Q: The target is the Spo0E like sporulation regulatory protein from Listeria: MISERQKLLNSIYQQLATVRTHSERYAENVSEKMLNASNKELELILGDVISYQLDYERKMENHPPRRRGDYDYR

The starting nanobody, numbered sequentially along its chain, is: QVQLQESGGGLVQAGGSLRLSCAASGRISDFFEMGWYRQAPGKERELVATINRNGNEDYADSVRGRFTIARDNAKNTVYLQMNSLNPEDTAVYYCNAKRFLLTVLARQNYWGQGTQVTVSS

Co-folded model of the target and the binder:
């Protein structure tokens, strides 16, 4: 049975995989914060990463790059 | 379950100001994003402004520089200060709140009932 902590970690890593394609430094900073985070802190971190990705997507909708063969995408 | 209640809408002349409030029944510090959307008759609901837990604000281009979003965690309230209003701002304004809930491992998305803003010429 997967623990609540492991479920949180897995969810954060999935979100970070997307974020890392355009924001490597931010993703690294999140990974460092996770090392000593409580379960409550991990829950908040997951929300923050989701929010970061939403902000990125909204900016790309306003200033769309080409989305092919590069890290540029929508 | 979280309830969101908007207030502060009404009729105002062009060039005027209004301040919308959105009171939440839960702790807004648990929400990774809160924001305001609007819908004019015959149009799709559109994003107006958002504020995240870190205080990062984002605005639609049509309101940037005129509208300011703010939150007050102690009062569990998010505000939208609307200045230099014009008739194109006429719409129903909706409060929105997003959080992640571990118990269902999913994002939760809450909406208020809306408050009418009407800007006359």
């Amino acid at each position: 049975m997967i623990s609540e902590r492991q479920k949180l970690l897995n969810s954060i890593y999935q979100q970070l995989a997307t974020v890392r394609t355009h924001s490597e430094r931010y993703a690294e900073n999140v990974s460092e914060k996770m090392l000593n985070a409580s379960n409550k802190e991990l829950e908040l971190i997951l929300g923050d990463v989701i929010s970061y990705q939403l902000d990125y997507e909204r900016k790309m909708e306003n200033h769309p790059p080409r989305r092919r063969g590069d890290y540029d995408y929508r | 379950q979280v309830q969101l209640q908007e207030s502060g809408g009404g009729l105002v002349q062009a060039g005027g100001s209004l301040r919308l409030s959105c009171a939440a029944s839960g702790r807004i510090s648990d929400f990774f994003e809160m924001g305001w959307y609007r819908q004019a008759p015959g149009k799709e609901r559109e994003l107006v402004a958002t504020i995240n837990r870190n205080g990062n604000e984002d605005y639609a281009d049509s309101v940037r520089g005129r509208f300011t979003i703010a939150r007050d965690n102690a009062k569990n309230t998010v505000y939208l200060q609307m200045n230099s209003l014009n008739p194109e701002d006429t719409a129903v304004y909706y409060c929105n709140a997003k959080r992640f809930l571990l118990t269902v491992l999913a994002r939760q998305n809450y909406w208020g009932q809306g408050t009418q803003v009407t800007v006359s010429s």

A: Every structure and outcome here reflects a prediction model's view of the interface, and none is a lab measurement.

Q: What does mutating the binder's phenylalanine 100 to tyrosine do to binding strength?

A: Predicted binding strength is essentially unaffected. In CDR3, either ring rests against the target's Leu46, so the added hydroxyl seems to bring little. The starting design remains the parent, the best so far, on which the next variant is built.

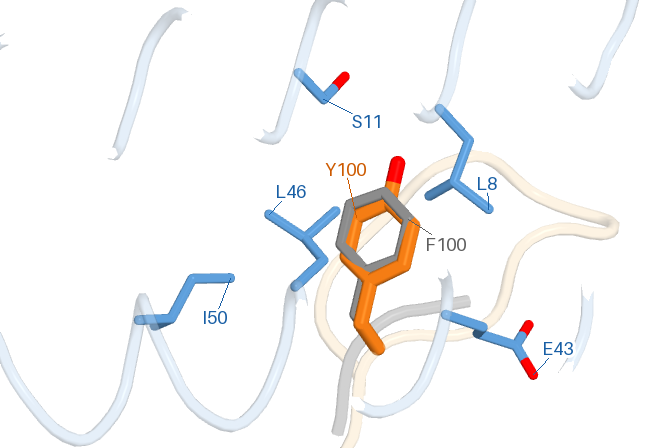
Phenylalanine 100 to tyrosine near target Leu46 and Ile50, with the old side chain gray, the new one orange and target residues blue. These views use one predicted model apiece and draw its polar contacts as dashes; the description keeps to bonds found in a majority of the models.

Q: Is the variant with phenylalanine 32 to valine a better binder than the parent?

A: No, it is predicted to be far poorer, with no reliable placement on the target. Phe32, in CDR1, lies across the target's Gly47, Ile50 and Ser51. Glycine leaves room on a helix surface for a broad ring, and valine is probably too short to fill it.

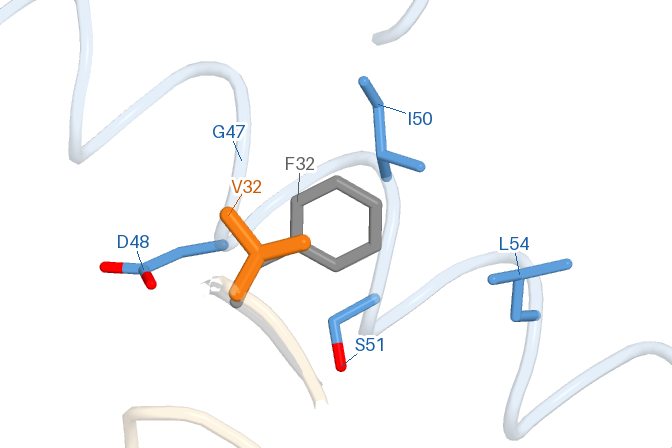
Phenylalanine 32 to valine, overlaid on the parent's pose, near target Gly47, Ile50 and Ser51.

Q: How do aspartate 30 to tryptophan, threonine 50 to glutamate, asparagine 52 to threonine and arginine 53 to tyrosine together alter the interaction?

A: The modelled interaction is greatly diminished, and the pose becomes uncertain. In the parent, Asp30 in CDR1 forms a salt bridge with target Lys40, while Arg53 in CDR2 forms one with target Asp48 and leans on Leu44. Neutral aromatics can keep neither bridge. The binder's Thr50 and Asn52 only graze the target, but no single mutation can be blamed.

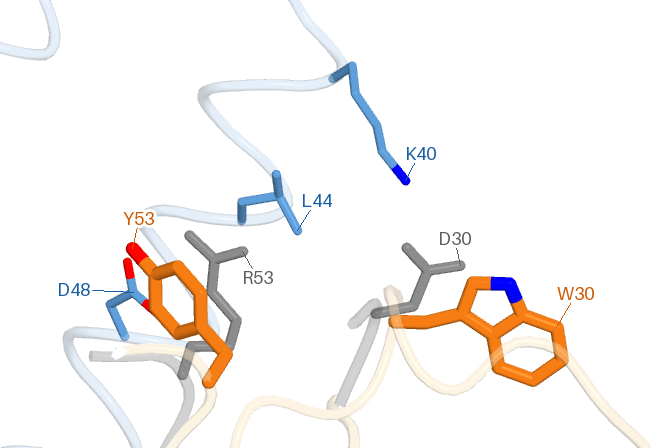
Arginine 53 to tyrosine and aspartate 30 to tryptophan, overlaid on the parent's pose, near target Lys40, Leu44 and Asp48.

Q: What is the impact of aspartate 30 to glycine alone?

A: Predicted binding strength falls sharply, leaving no dependable pose. Glycine removes the carboxylate that pairs with target Lys40, which suggests that this bridge matters, although a more flexible CDR1 could also contribute.

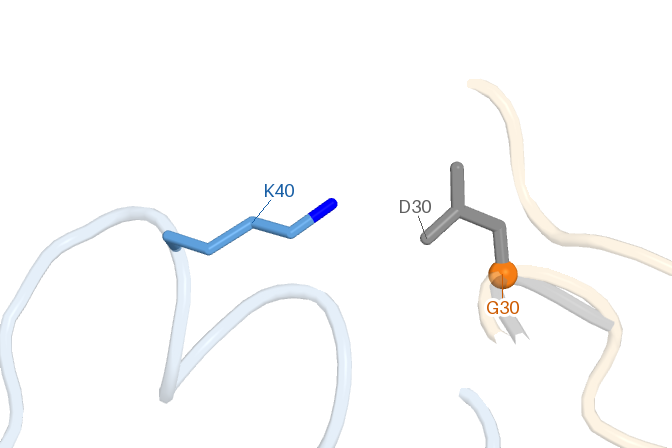
Aspartate 30 to glycine, overlaid on the parent's pose, near target Lys40.

Q: Does threonine 103 to serine make a better binder?

A: Yes, it is predicted to bind better, and it becomes the parent. The mutation removes a methyl group in CDR3, but neither residue touches the target consistently, so the contacts do not explain the gain.

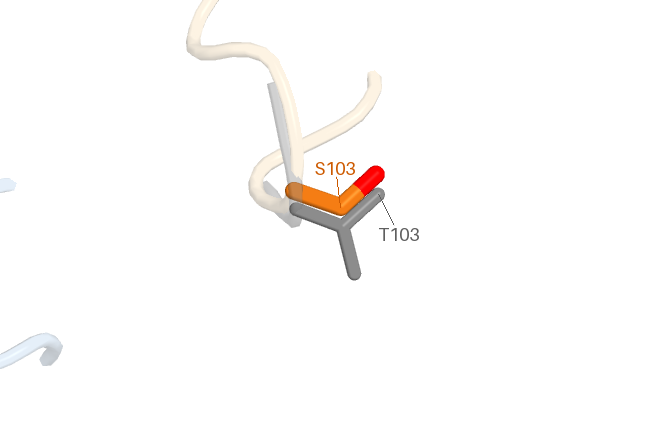
Threonine 103 to serine, with no target residue close enough to draw.

Q: How does phenylalanine 100 to proline change the interaction?

A: The predicted interaction is diminished. Proline still meets target Leu46, and other contacts appear: a backbone hydrogen bond from the binder's Leu102 to target Ser11, and packing of its Arg107 against target Leu54. Proline's smaller surface or constrained backbone may cost more than these supply. The parent keeps Phe100.

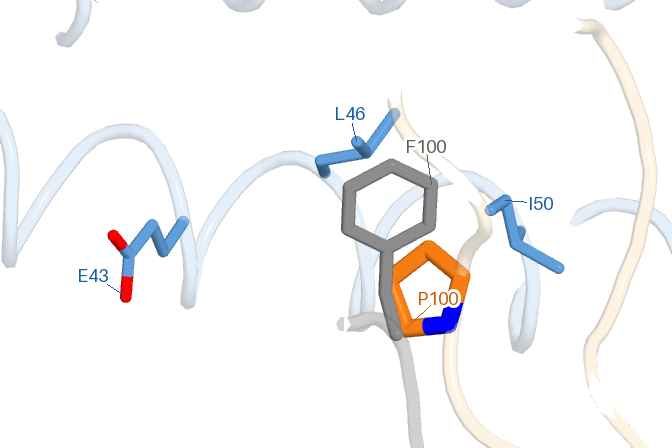
Phenylalanine 100 to proline near target Glu43, Leu46 and Ile50.

Q: What happens to binding strength with serine 29 to glutamine, glutamate 33 to tryptophan, arginine 53 to phenylalanine and phenylalanine 100 to tyrosine?

A: It drops steeply in the prediction, with no trustworthy pose. The binder's Ser29 only brushes target Leu44, and Tyr100 is tolerated alone in the starting design. Suspicion therefore falls on the lost salt bridges, from Glu33 to target Arg58 and from Arg53 to target Asp48, though neither loss is isolated.

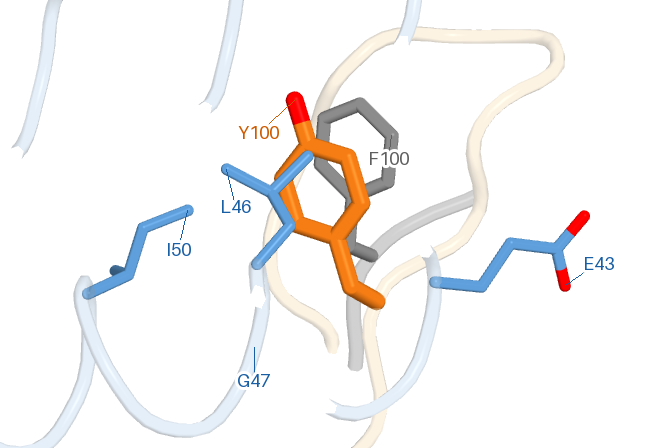
Phenylalanine 100 to tyrosine near target Glu43, Leu46, Gly47 and Ile50.

Q: Is the phenylalanine 100 to isoleucine variant better than the parent?

A: No, it is a poorer binder by prediction and is set aside. Isoleucine keeps the contact with target Leu46 and adds one with Ile50. Both suit a hydrophobic side chain, so the contacts leave the decline unexplained.

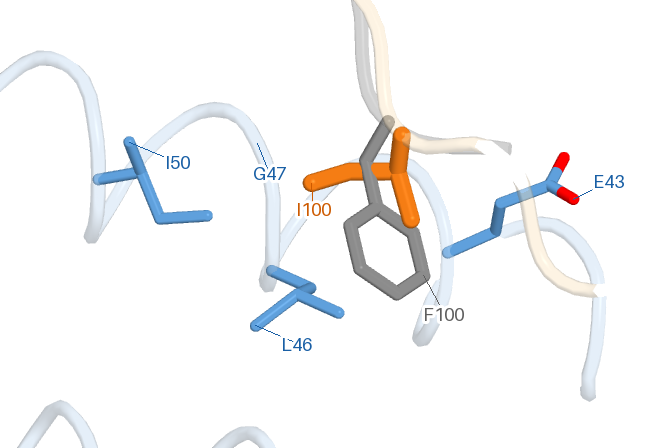
Phenylalanine 100 to isoleucine near target Leu46 and Ile50.

Q: How does asparagine 56 to serine affect the interaction?

A: It leaves the modelled interaction about the same. This CDR2 position makes no lasting contact with the target as either residue, so exchanging small polar side chains plausibly matters little. The parent stays.

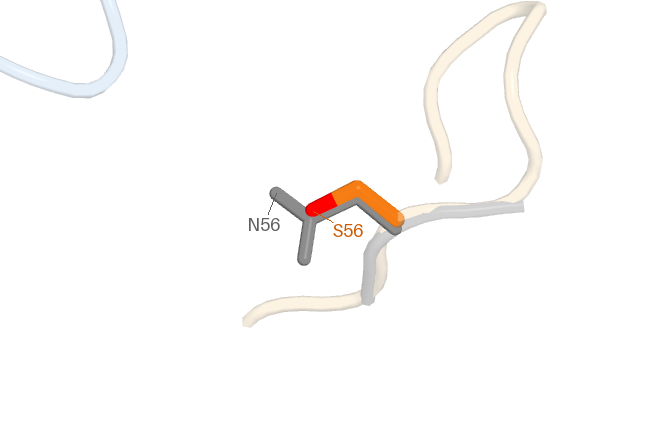
Asparagine 56 to serine, with the parent overlaid on the variant's pose and no target residue close enough to draw.

Q: What is the impact of glutamate 57 to threonine, aspartate 58 to asparagine, phenylalanine 100 to isoleucine and leucine 102 to serine?

A: Predicted binding strength increases, and all four pass into the new parent. In CDR2, the binder's Asp58 sits near the like charge of target Asp55, whereas neutral Asn58 avoids that repulsion and rests on target Arg58. The binder's Thr57 lightly touches target Asp55 and Lys59, where Glu57 has no regular contact.

In CDR3, Ile100 reaches target Glu43 and Ile50 as well as Leu46. Leu102 lies against target Glu4 and Leu8, with a backbone hydrogen bond to Glu43; Ser102 instead hydrogen bonds to Glu4 and touches Leu8 and Glu43. The binder's Leu105 also gains contact with target Ser11. Since Ile100 alone is unfavorable, the benefit presumably comes from the other mutations or the combination.

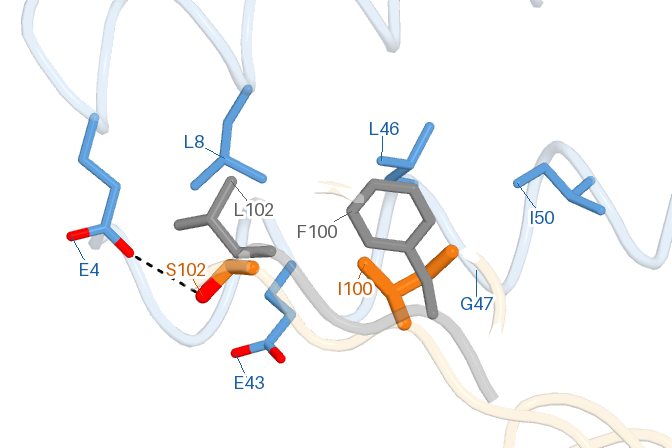
Phenylalanine 100 to isoleucine and leucine 102 to serine near target Glu4, Leu8, Glu43, Leu46 and Ile50.

Q: Do aspartate 30 to glutamate, isoleucine 100 to proline, serine 102 to asparagine and leucine 105 to asparagine give a better binder?

A: No, the prediction is for a much poorer one that has no clear pose. Glu30 keeps the charge facing target Lys40 but lengthens its reach. Pro100 constrains CDR3, Asn102 adds bulk beside target Glu4, and Asn105 puts a polar amide where leucine lies on target Lys7, Leu8 and Ser11. Any of these could contribute.

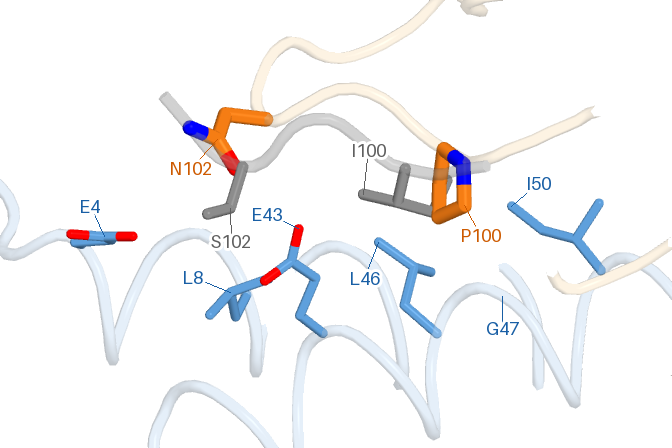
Isoleucine 100 to proline and serine 102 to asparagine, overlaid on the parent's pose, near target Glu4, Leu8, Glu43 and Leu46.

Q: How do phenylalanine 32 to leucine, tyrosine 59 to phenylalanine, isoleucine 100 to threonine and serine 102 to asparagine alter the interaction?

A: It is greatly diminished in the model, which cannot place the binder with confidence. Leu32 lacks the flat ring that covers target Gly47, and Thr100 offers less hydrophobic surface to target Leu46 and Ile50. Asn102 may disturb the hydrogen bond to target Glu4, while the binder's Tyr59 has no stable contact to lose. Their effects cannot be separated.

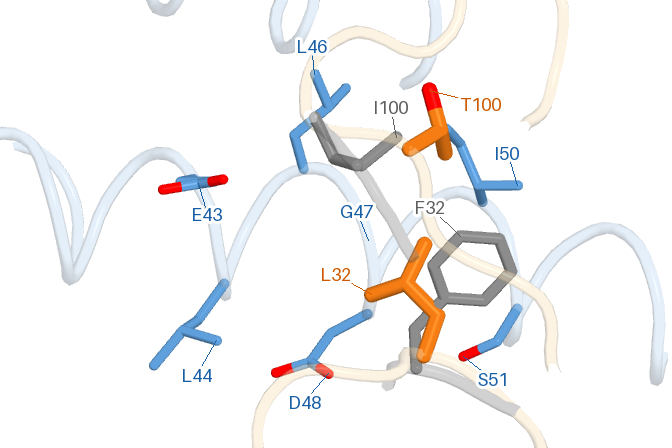
Phenylalanine 32 to leucine and isoleucine 100 to threonine, overlaid on the parent's pose, near target Leu46, Gly47, Ile50 and Ser51.

Q: What do arginine 53 to methionine, isoleucine 100 to asparagine, serine 102 to tyrosine and arginine 107 to isoleucine do to binding strength?

A: Computed binding strength decreases greatly, and no convincing pose remains. Met53 cannot form the salt bridge to target Asp48, Asn100 brings a polar group to target Leu46, and Tyr102 may crowd target Glu4 and Leu8. The parent's Arg107 only skims target Ile50 and Leu54. The cause could lie with one mutation or several.

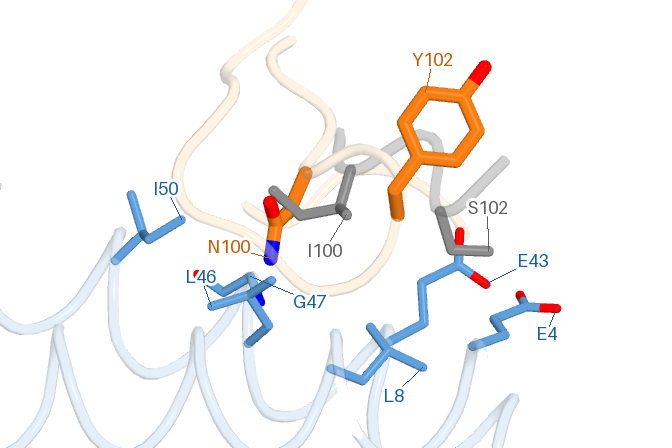
Isoleucine 100 to asparagine and serine 102 to tyrosine, overlaid on the parent's pose, near target Glu4, Leu8 and Leu46.

Q: Does phenylalanine 32 to valine make a better binder from the current parent?

A: No, it is again predicted to be far poorer, without a reliable pose. The mutations gathered in CDR2 and CDR3 apparently cannot compensate for losing the ring over target Gly47, Ile50 and Ser51.

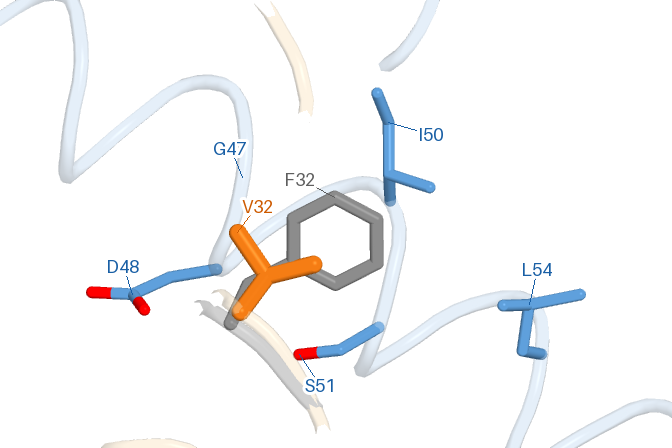
Phenylalanine 32 to valine, overlaid on the parent's pose, near target Gly47, Ile50 and Ser51.

Q: How does leucine 101 to serine change the interaction?

A: The predicted interaction is essentially unaltered, so the parent stands. Leu101 only grazes target Glu43, and serine makes no consistent contact. The binder's Ile100 trades target Ile50 for Gly47, and its Ser102 loses the hydrogen bond to target Glu4 and the packing against Glu43. Those particular contacts therefore seem dispensable.

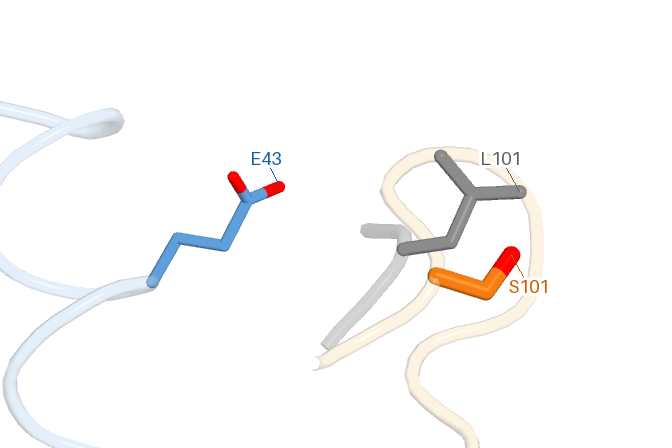
Leucine 101 to serine near target Glu43.

Q: What is the impact of serine 29 to glycine, phenylalanine 32 to lysine, glutamate 33 to aspartate and asparagine 58 to aspartate?

A: Predicted binding strength falls a long way, and the pose is unresolved. Lys32 brings a charge to the patch around target Ile50, Asp33 may be too short to bridge to target Arg58, and the binder's Asp58 restores an acid near target Asp55. Gly29 may also loosen CDR1. Losing Phe32 is a likely cause, though it is not isolated here.

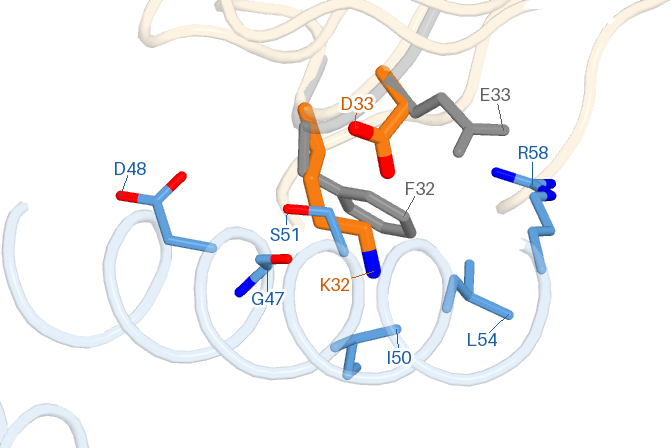
Phenylalanine 32 to lysine and glutamate 33 to aspartate, overlaid on the parent's pose, near target Gly47, Ile50 and Arg58.

Q: Is the variant with phenylalanine 32 to tyrosine, glutamate 33 to aspartate, asparagine 52 to glutamate and leucine 101 to phenylalanine a better binder?

A: No, it is expected to be much poorer, with no settled pose. Tyr32 keeps the ring but must fit a hydroxyl, and Asp33 shortens the reach to target Arg58. Glu52 adds negative charge where asparagine brushes target Ser51 and Asp55, and Phe101 adds bulk near target Glu43. With so much changed, this does not show whether Tyr32 alone is tolerated.

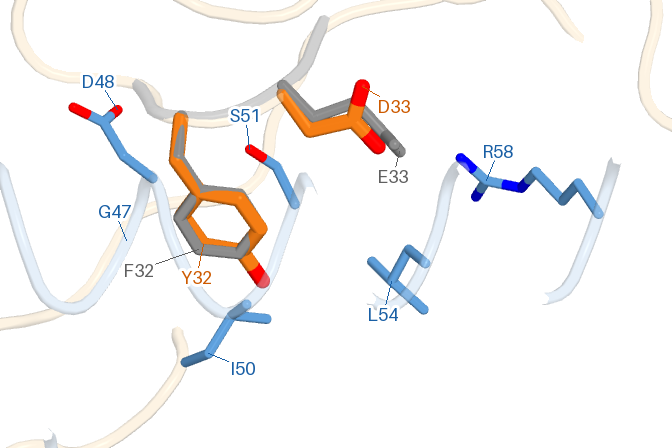
Phenylalanine 32 to tyrosine and glutamate 33 to aspartate, overlaid on the parent's pose, near target Gly47, Ile50 and Arg58.

Q: How does leucine 105 to alanine alter the interaction?

A: The predicted interaction is enhanced, and this variant becomes the parent. Leucine lies against target Lys7, Leu8 and Ser11. Alanine still touches the first two and makes a backbone hydrogen bond to Ser11, while the binder's Ser103 gains one to Lys7. The smaller side chain may let the CDR3 backbone settle closer to this helix.

Elsewhere, the binder's Lys98 gains packing on target Leu54, Ile100 shifts from target Ile50 to Gly47, and Ser102 gives up its hydrogen bond to target Glu4 and its packing on Glu43.

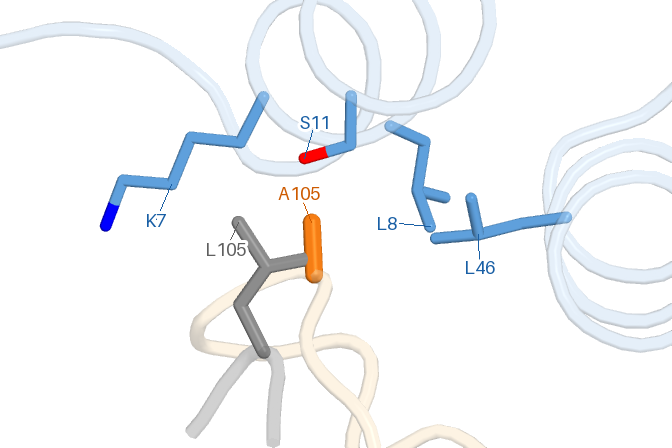
Leucine 105 to alanine near target Lys7, Leu8 and Ser11.

Q: Which design is best overall?

A: That Ala105 variant, which also carries Thr57, Asn58, Ile100, Ser102 and Ser103. It is predicted to bind far better than the starting design, with a confidently modelled interface. Its sequence is: QVQLQESGGGLVQAGGSLRLSCAASGRISDFFEMGWYRQAPGKERELVATINRNGNTNYADSVRGRFTIARDNAKNTVYLQMNSLNPEDTAVYYCNAKRILSSVAARQNYWGQGTQVTVSS

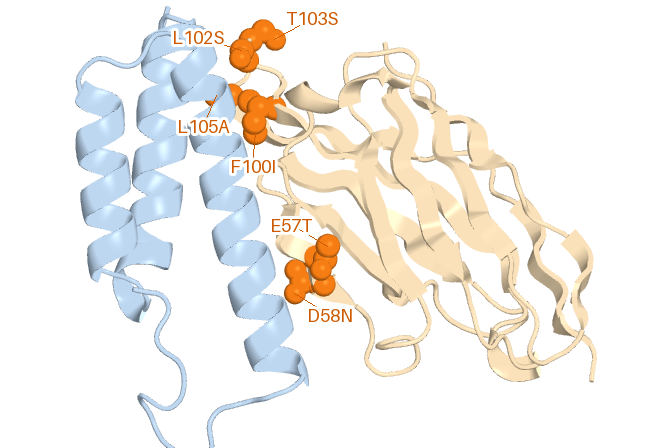
The whole final complex, with the target pale blue, the binder pale orange and side chains that differ from the start as orange spheres.

Q: What does this target want from a binder?

A: The predictions favor phenylalanine at binder position 32, covering target Gly47, Ile50 and Ser51, and aspartate at 30, paired with target Lys40. They also favor keeping the salt bridges from Glu33 to target Arg58 and from Arg53 to target Asp48, although those positions change only alongside others.

In CDR3, they favor a hydrophobic side chain at 100 against target Leu46, with isoleucine succeeding only in combination. Small residues suit 102, 103 and 105, where the best design hydrogen bonds to target Glu43, Lys7 and Ser11, respectively. Binder positions 56 and 101 tolerate serine.

The predictions argue against shrinking Phe32, removing the salt bridges or placing proline at 100 and, more tentatively, against acidic CDR2 residues near target Asp55.